# A nanobody against the UPF0122 protein IAB00_00875

A protein surface that mixes charged and oily side chains poses a double problem. A binder must cover the oily ones closely, yet any charge it takes out of water needs a polar partner in return. Here a nanobody (VHH) meets that problem on the UPF0122 protein IAB00_00875 from Bacillota.

Target sequence, possibly one domain of the protein: MHKPEKLKELGKKLLLFDVYGGLLTEKQQQALALTYNDDYSLGEIAALLHISRQAVFDSIRRSEELLQSYEVKLGLIARNRREQQLIERLKLAEQNADWLEVAAVRQALSQELYD

Starting nanobody: QVQLVESGGRLVQTGGSLRLSCAASGDTSSINVMGWFRQAPGKEREFVAAIDRGDGSTYYADSVAGRFTISRDNAKNTVALQMNSLKPEDTAIYYCAADVQRDRGDSSVYWGQGTQVTVSS

Predicted starting complex, target first:
Amino acid sequence: MHKPEKLKELGKKLLLFDVYGGLLTEKQQQALALTYNDDYSLGEIAALLHISRQAVFDSIRRSEELLQSYEVKLGLIARNRREQQLIERLKLAEQNADWLEVAAVRQALSQELYD
Amino acid sequence: QVQLVESGGRLVQTGGSLRLSCAASGDTSSINVMGWFRQAPGKEREFVAAIDRGDGSTYYADSVAGRFTISRDNAKNTVALQMNSLKPEDTAIYYCAADVQRDRGDSSVYWGQGTQVTVSS
């Protein structure tokens, strides 16, 4: 698939790796880092790790599935996004002197802390 | 095999505009998609925009939609990012990325070294 969303999907994978990569084995982390950050092809990674291209592909795919499952269970990325949205609302409310909205954001942030 | 060089990053004021450019060299015939990512200090690298080299279709992150426009010049193997209505939150190192189709159907992503954009309040 040669669609622009392929790069957007890579961005999601990079975010998952940054947040959850430490939960993977060192070997899994190495393979993903070579793929994502160091401009290596599957063939080049296979040569470096002395395994087949198919084994590299399978390892990366399984590692990516694990990273997604961690977000399903832990939700840290989703939580950070909600908090950033509330901070943006607060900035706008303060700029407009909208003190009812400031109070609403404060209450929403307090609810986030107890969830 | 593919090298990407970004240019155009600089200091601009809030509300201003800036155009980034990325030139690809090397085995550029295999490039399928080009795009932009950015990374602010203390934050993760995030997707900004991408363009398909073949059909010209584009995709944007929600945070920049309507303000940024990606364009291409396939003859020169370049992409550009026109950034309007800049906000301090857009301050980051902007990286060019290229998705390259390799033999046997696998692909690789190549990265530039980045260009700094700073939006002052």

All structures here are computed, and every binding outcome is a prediction drawn from them, not a measurement. Residues are numbered sequentially along each chain, without an antibody numbering scheme. Each candidate is built on the running best and compared with it.

## Across the CDR loops

Introduced into the starting binder's CDR3, S107E is predicted to be neutral for binding. Neither form settles into a reliable position on the target, so the added negative charge has no identifiable partner. The starting design remains the running best.

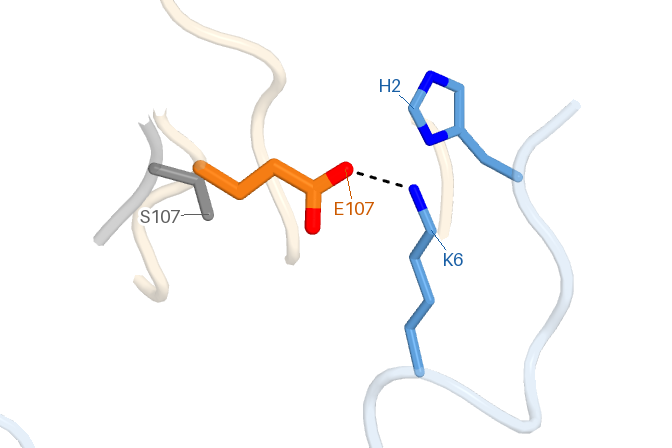
S107E with target H2 and K6, showing the old side chain in gray, the new one in orange and target residues in blue. Here and below, any dashes link polar atoms that lie close in one sampled model; the description keeps to bonds found in a majority of the models.

With D55T in CDR2, the binder is expected to hold the target about as well as the running best. Trading a carboxylate for a small hydroxyl-bearing side chain leaves the placement uncertain, and D55 stays.

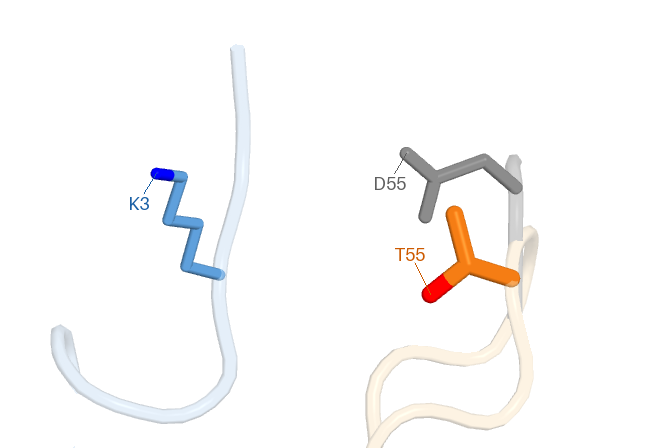
D55T with target K3.

The CDR1 replacement M34K looks like a step backward in the prediction. This position usually faces a nanobody's core, where lysine would be costly, but without a dependable model of the complex that is only an inference.

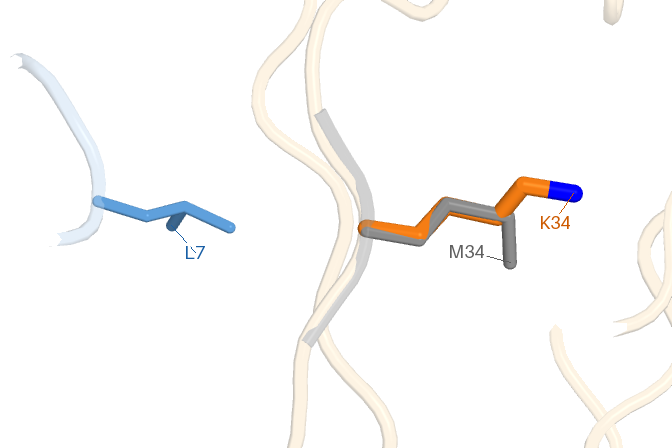
M34K with target L7, the old binder laid onto the new pose.

Against the target, the G35S form is predicted to perform worse than the running best. Serine adds bulk and polarity at the end of CDR1, though no trustworthy contacts show whether either matters.

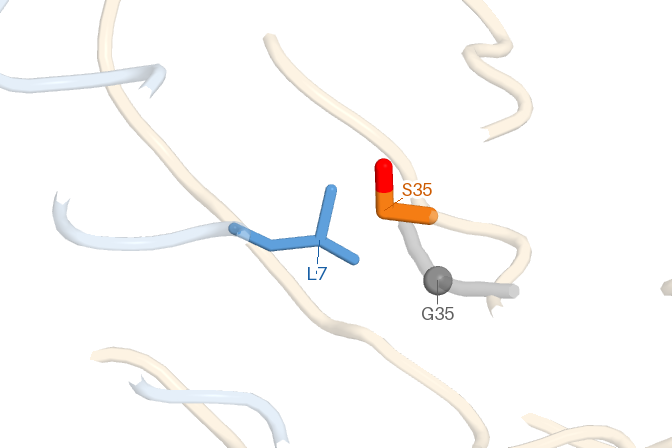
G35S with target L7.

V33L, also in CDR1, lowers predicted affinity. Leucine is as oily as valine but longer and differently branched. The complex is again too uncertain to explain the loss.

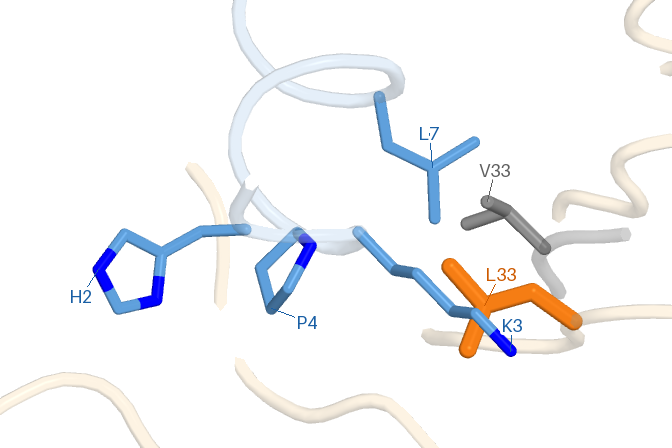
V33L with target H2, K3, P4 and L7.

Introduced together, D52F in CDR2 and R104E in CDR3 are a predicted setback. One exchanges an acid for an aromatic ring and the other reverses a charge. Their effects cannot be separated, and no reliable binding mode emerges.

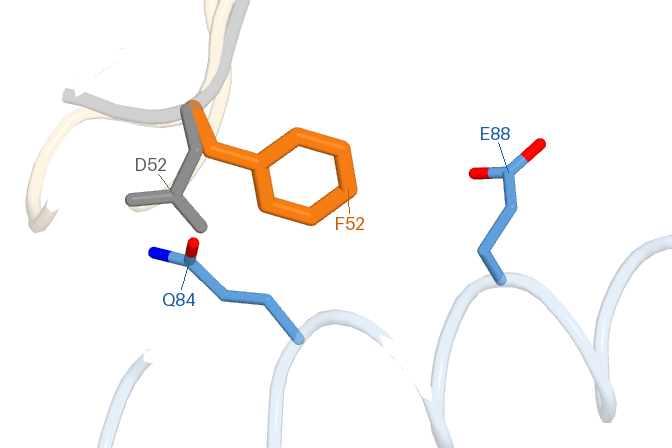
D52F with target Q84 and E88, the old binder laid onto the new pose.

With G35E in CDR1 and Y110H in CDR3, the binder is expected to hold the target more loosely. Its placement stays unresolved, so neither replacement can be singled out. The starting design is still the running best.

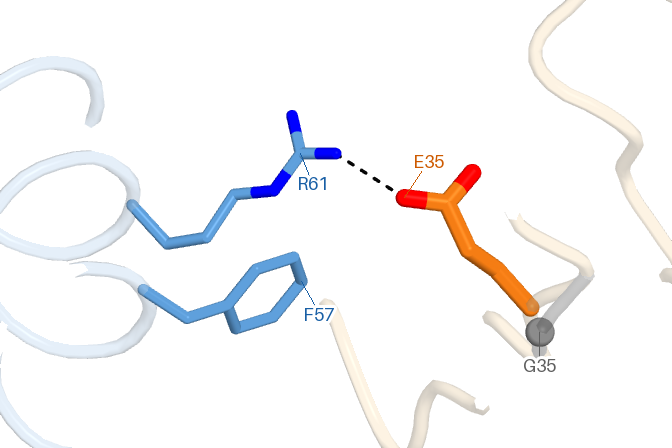
G35E with target F57 and R61, the old binder laid onto the new pose.

## The CDR3 stem and neighbouring CDR1

The CDR3 pair D99L and S108A looks like an improvement in the prediction. A credible complex now appears, in which binder L99 rests against target K6 and binder A108 makes no lasting contact. Lysine's charged tip sits on a hydrocarbon stalk, which a leucine can cover. That suggests a role for L99, but the replacements come together and share the credit. Both are carried forward in the new running best.

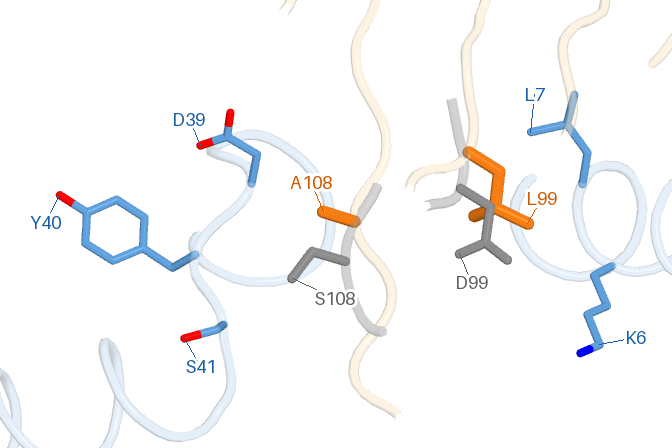
D99L and S108A with target K6, L7, D39, Y40 and S41.

Against the target, the L99R form is predicted to perform far worse than the running best. Leucine's contact with target K6 gives way to a complex with no dependable arrangement. Arginine plausibly brings positive charge too near that lysine while giving up a compact oily surface. L99 stays.

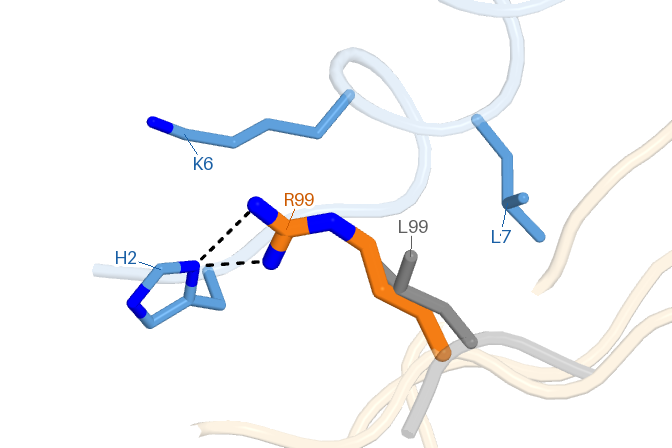
L99R with target H2, K6 and L7.

V33I sharply lowers predicted affinity. Binder V33 nestles against target K3, P4 and L7, whereas with isoleucine the binder has no reliable placement. Both isoleucine and, earlier, leucine add just one carbon and fare worse, which suggests a space that valine already fills.

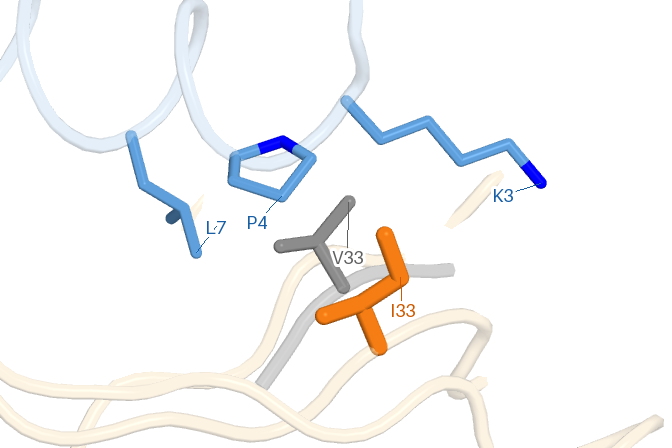
V33I with target K3, P4 and L7.

## The middle of CDR3 and the end of CDR1

Introduced together, G35N and D106L are a large predicted setback. In the running best, binder G35 only grazes target L7. Binder D106 lies against target L42, hydrogen-bonds to its backbone and forms a salt bridge with target R53. Leucine can make neither polar interaction, and asparagine may crowd position 35. The candidate loses its defined binding mode, and either replacement could be responsible.

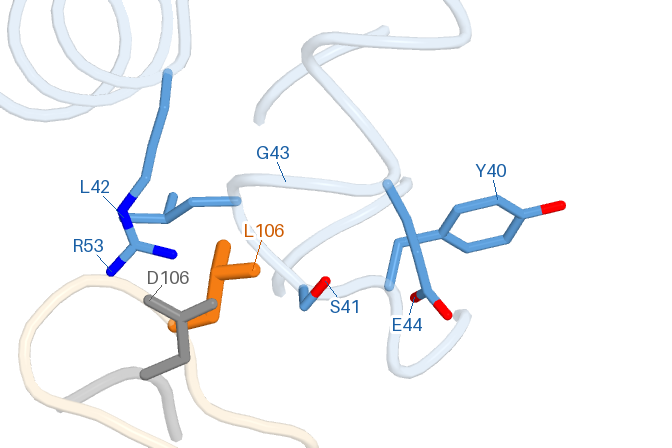
D106L with target Y40, S41, L42, G43, E44 and R53, the variant laid onto the earlier design's pose.

With D106G alone, the binder is expected to hold the target more loosely. Glycine removes the side chain that engages target L42 and R53, and the placement again becomes uncertain. Since neither glycine nor leucine offers a carboxylate, the aspartate's polar interactions probably help anchor this loop. D106 is retained.

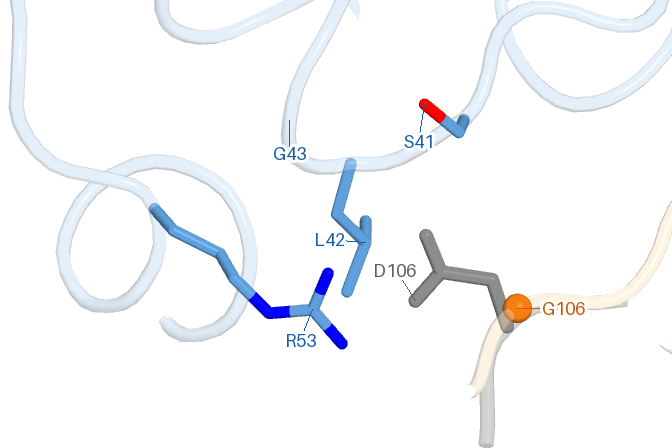
D106G with target S41, L42, G43 and R53, the variant laid onto the earlier design's pose.

## The rim of the interface

N32E in CDR1 looks like an improvement in the prediction. The asparagine has no persistent contact, while the longer glutamate just brushes target K3 and K6. Attraction between the acid and these lysines is a reasonable explanation, although the contact falls short of a salt bridge. This candidate becomes the running best.

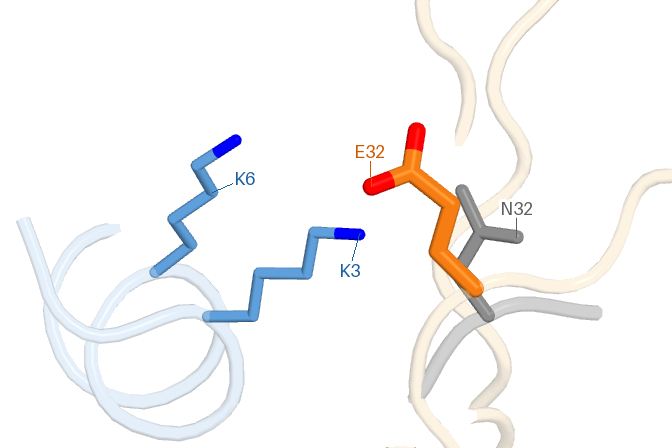
N32E with target K3 and K6.

Against the target, the G105D form is predicted to perform far better than the running best. The CDR3 glycine has no regular partner, whereas aspartate lies against target F57. An acid beside an aromatic ring hardly explains so large a gain, but the interface also shifts elsewhere.

Binder R102 gains hydrogen bonds to target T35 and the backbone of target Y40, and binder K43 meets target Q84. Meanwhile, binder F47 leaves target L7, and binder W111 loses its hydrogen bond to the backbone of target Y36. Replacing a flexible glycine may favor a loop shape that seats R102 better. D105 is carried forward in the new running best.

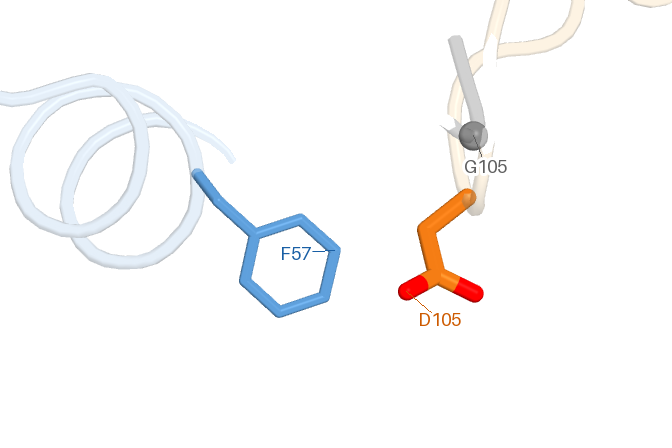
G105D with target F57, the old binder laid onto the new pose.

R53W in the binder's CDR2 leaves predicted affinity essentially unchanged. Neither arginine nor tryptophan keeps in touch with the target, which probably explains why so drastic a change matters so little. The running best keeps its arginine.

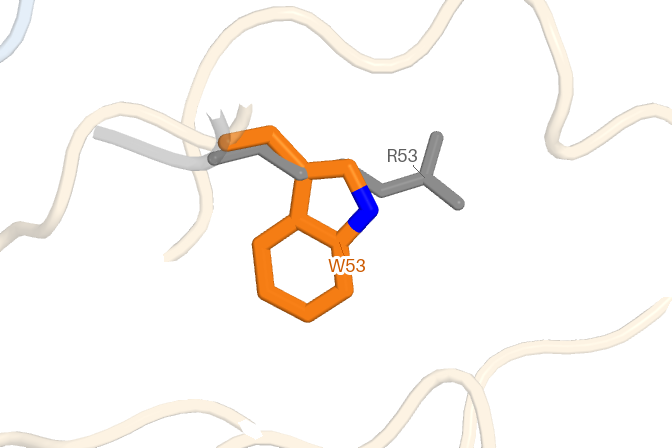
R53W, with no target residue close enough to be drawn.

## Beside the target's first helix

Introduced into CDR2, D52E is a large predicted setback. Binder D52 fits against target K3 and P4, but with glutamate the complex cannot be placed reliably. The charge is the same, so the extra length is the likely difficulty. The earlier D52F candidate is consistent with limited room here, though it also carries R104E.

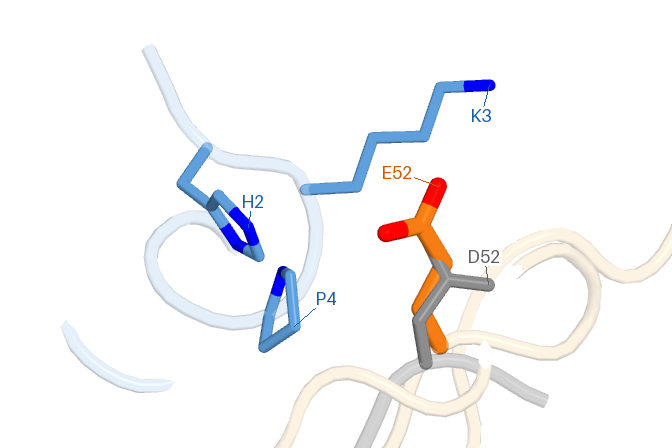
D52E with target H2, K3 and P4.

With L99F, the binder is expected to hold the target more loosely than the running best. The ring reaches target L7 as well as K6. Binder E32 gains a salt bridge with target K6, binder E44 meets target D18, and binder F47 returns to target L7.

In exchange, binder A97 loses target L7, binder K43 loses target Q84, and binder R102 loses its hydrogen bond to target T35. The larger ring appears to shift the binder, so that local gains cost it contacts elsewhere. L99 is retained.

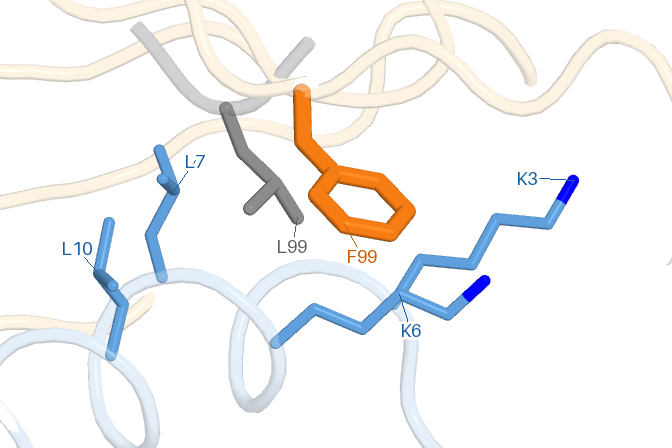
L99F with target K3, K6, L7 and L10.

## The assembled interface

The best design overall carries N32E, D99L, G105D and S108A. It is predicted to bind far better than the starting nanobody, and its modelled interface is moderately confident.

Final nanobody: QVQLVESGGRLVQTGGSLRLSCAASGDTSSIEVMGWFRQAPGKEREFVAAIDRGDGSTYYADSVAGRFTISRDNAKNTVALQMNSLKPEDTAIYYCAALVQRDRDDSAVYWGQGTQVTVSS

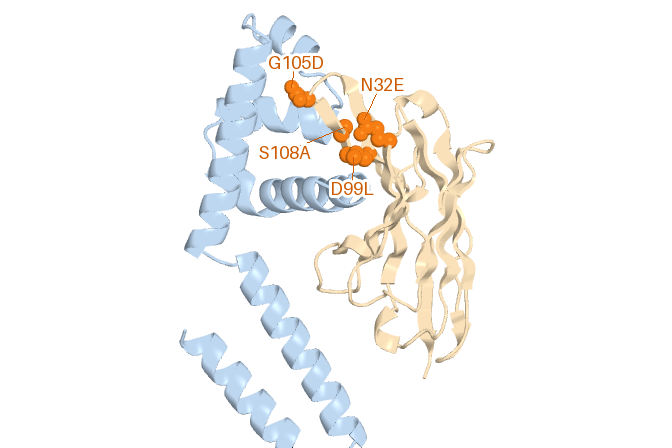
The whole final complex, with the target in pale blue, the binder in pale orange and the side chains that differ from the start as orange spheres.

## What this target wants from a binder

The predictions favor close, largely nonpolar cover for the target's first helix. Binder V33, F37, A50, A97 and V109 surround target L7, while binder F47 and Y59 meet target K8 and binder W111 meets target L14. Among the residues tried, the preferred ones are valine at binder position 33, glycine at 35, the short aspartate at 52 and leucine at 99. An acid at 32 is favored near target K3 and K6.

The rest of the site calls mainly for polar partners. Binder R102 hydrogen-bonds to target T35 and Y40 and pairs with target D39, which binder Q1 and Y110 also engage. In the final model, binder D103 supplies the salt bridge to target R53, D106 bonds to the backbone of target L42, and D105 rests on target F57. In the framework, binder E44 pairs with target R81. Many of these positions are never varied, so their roles rest on the model alone.

The predictions disfavor extra bulk at binder positions 33, 35 and 52, lysine at 34, arginine or phenylalanine at 99, and loss of the aspartate at 106. Beside this helix, they reward a side chain that fits the available space over one that merely touches more of the target.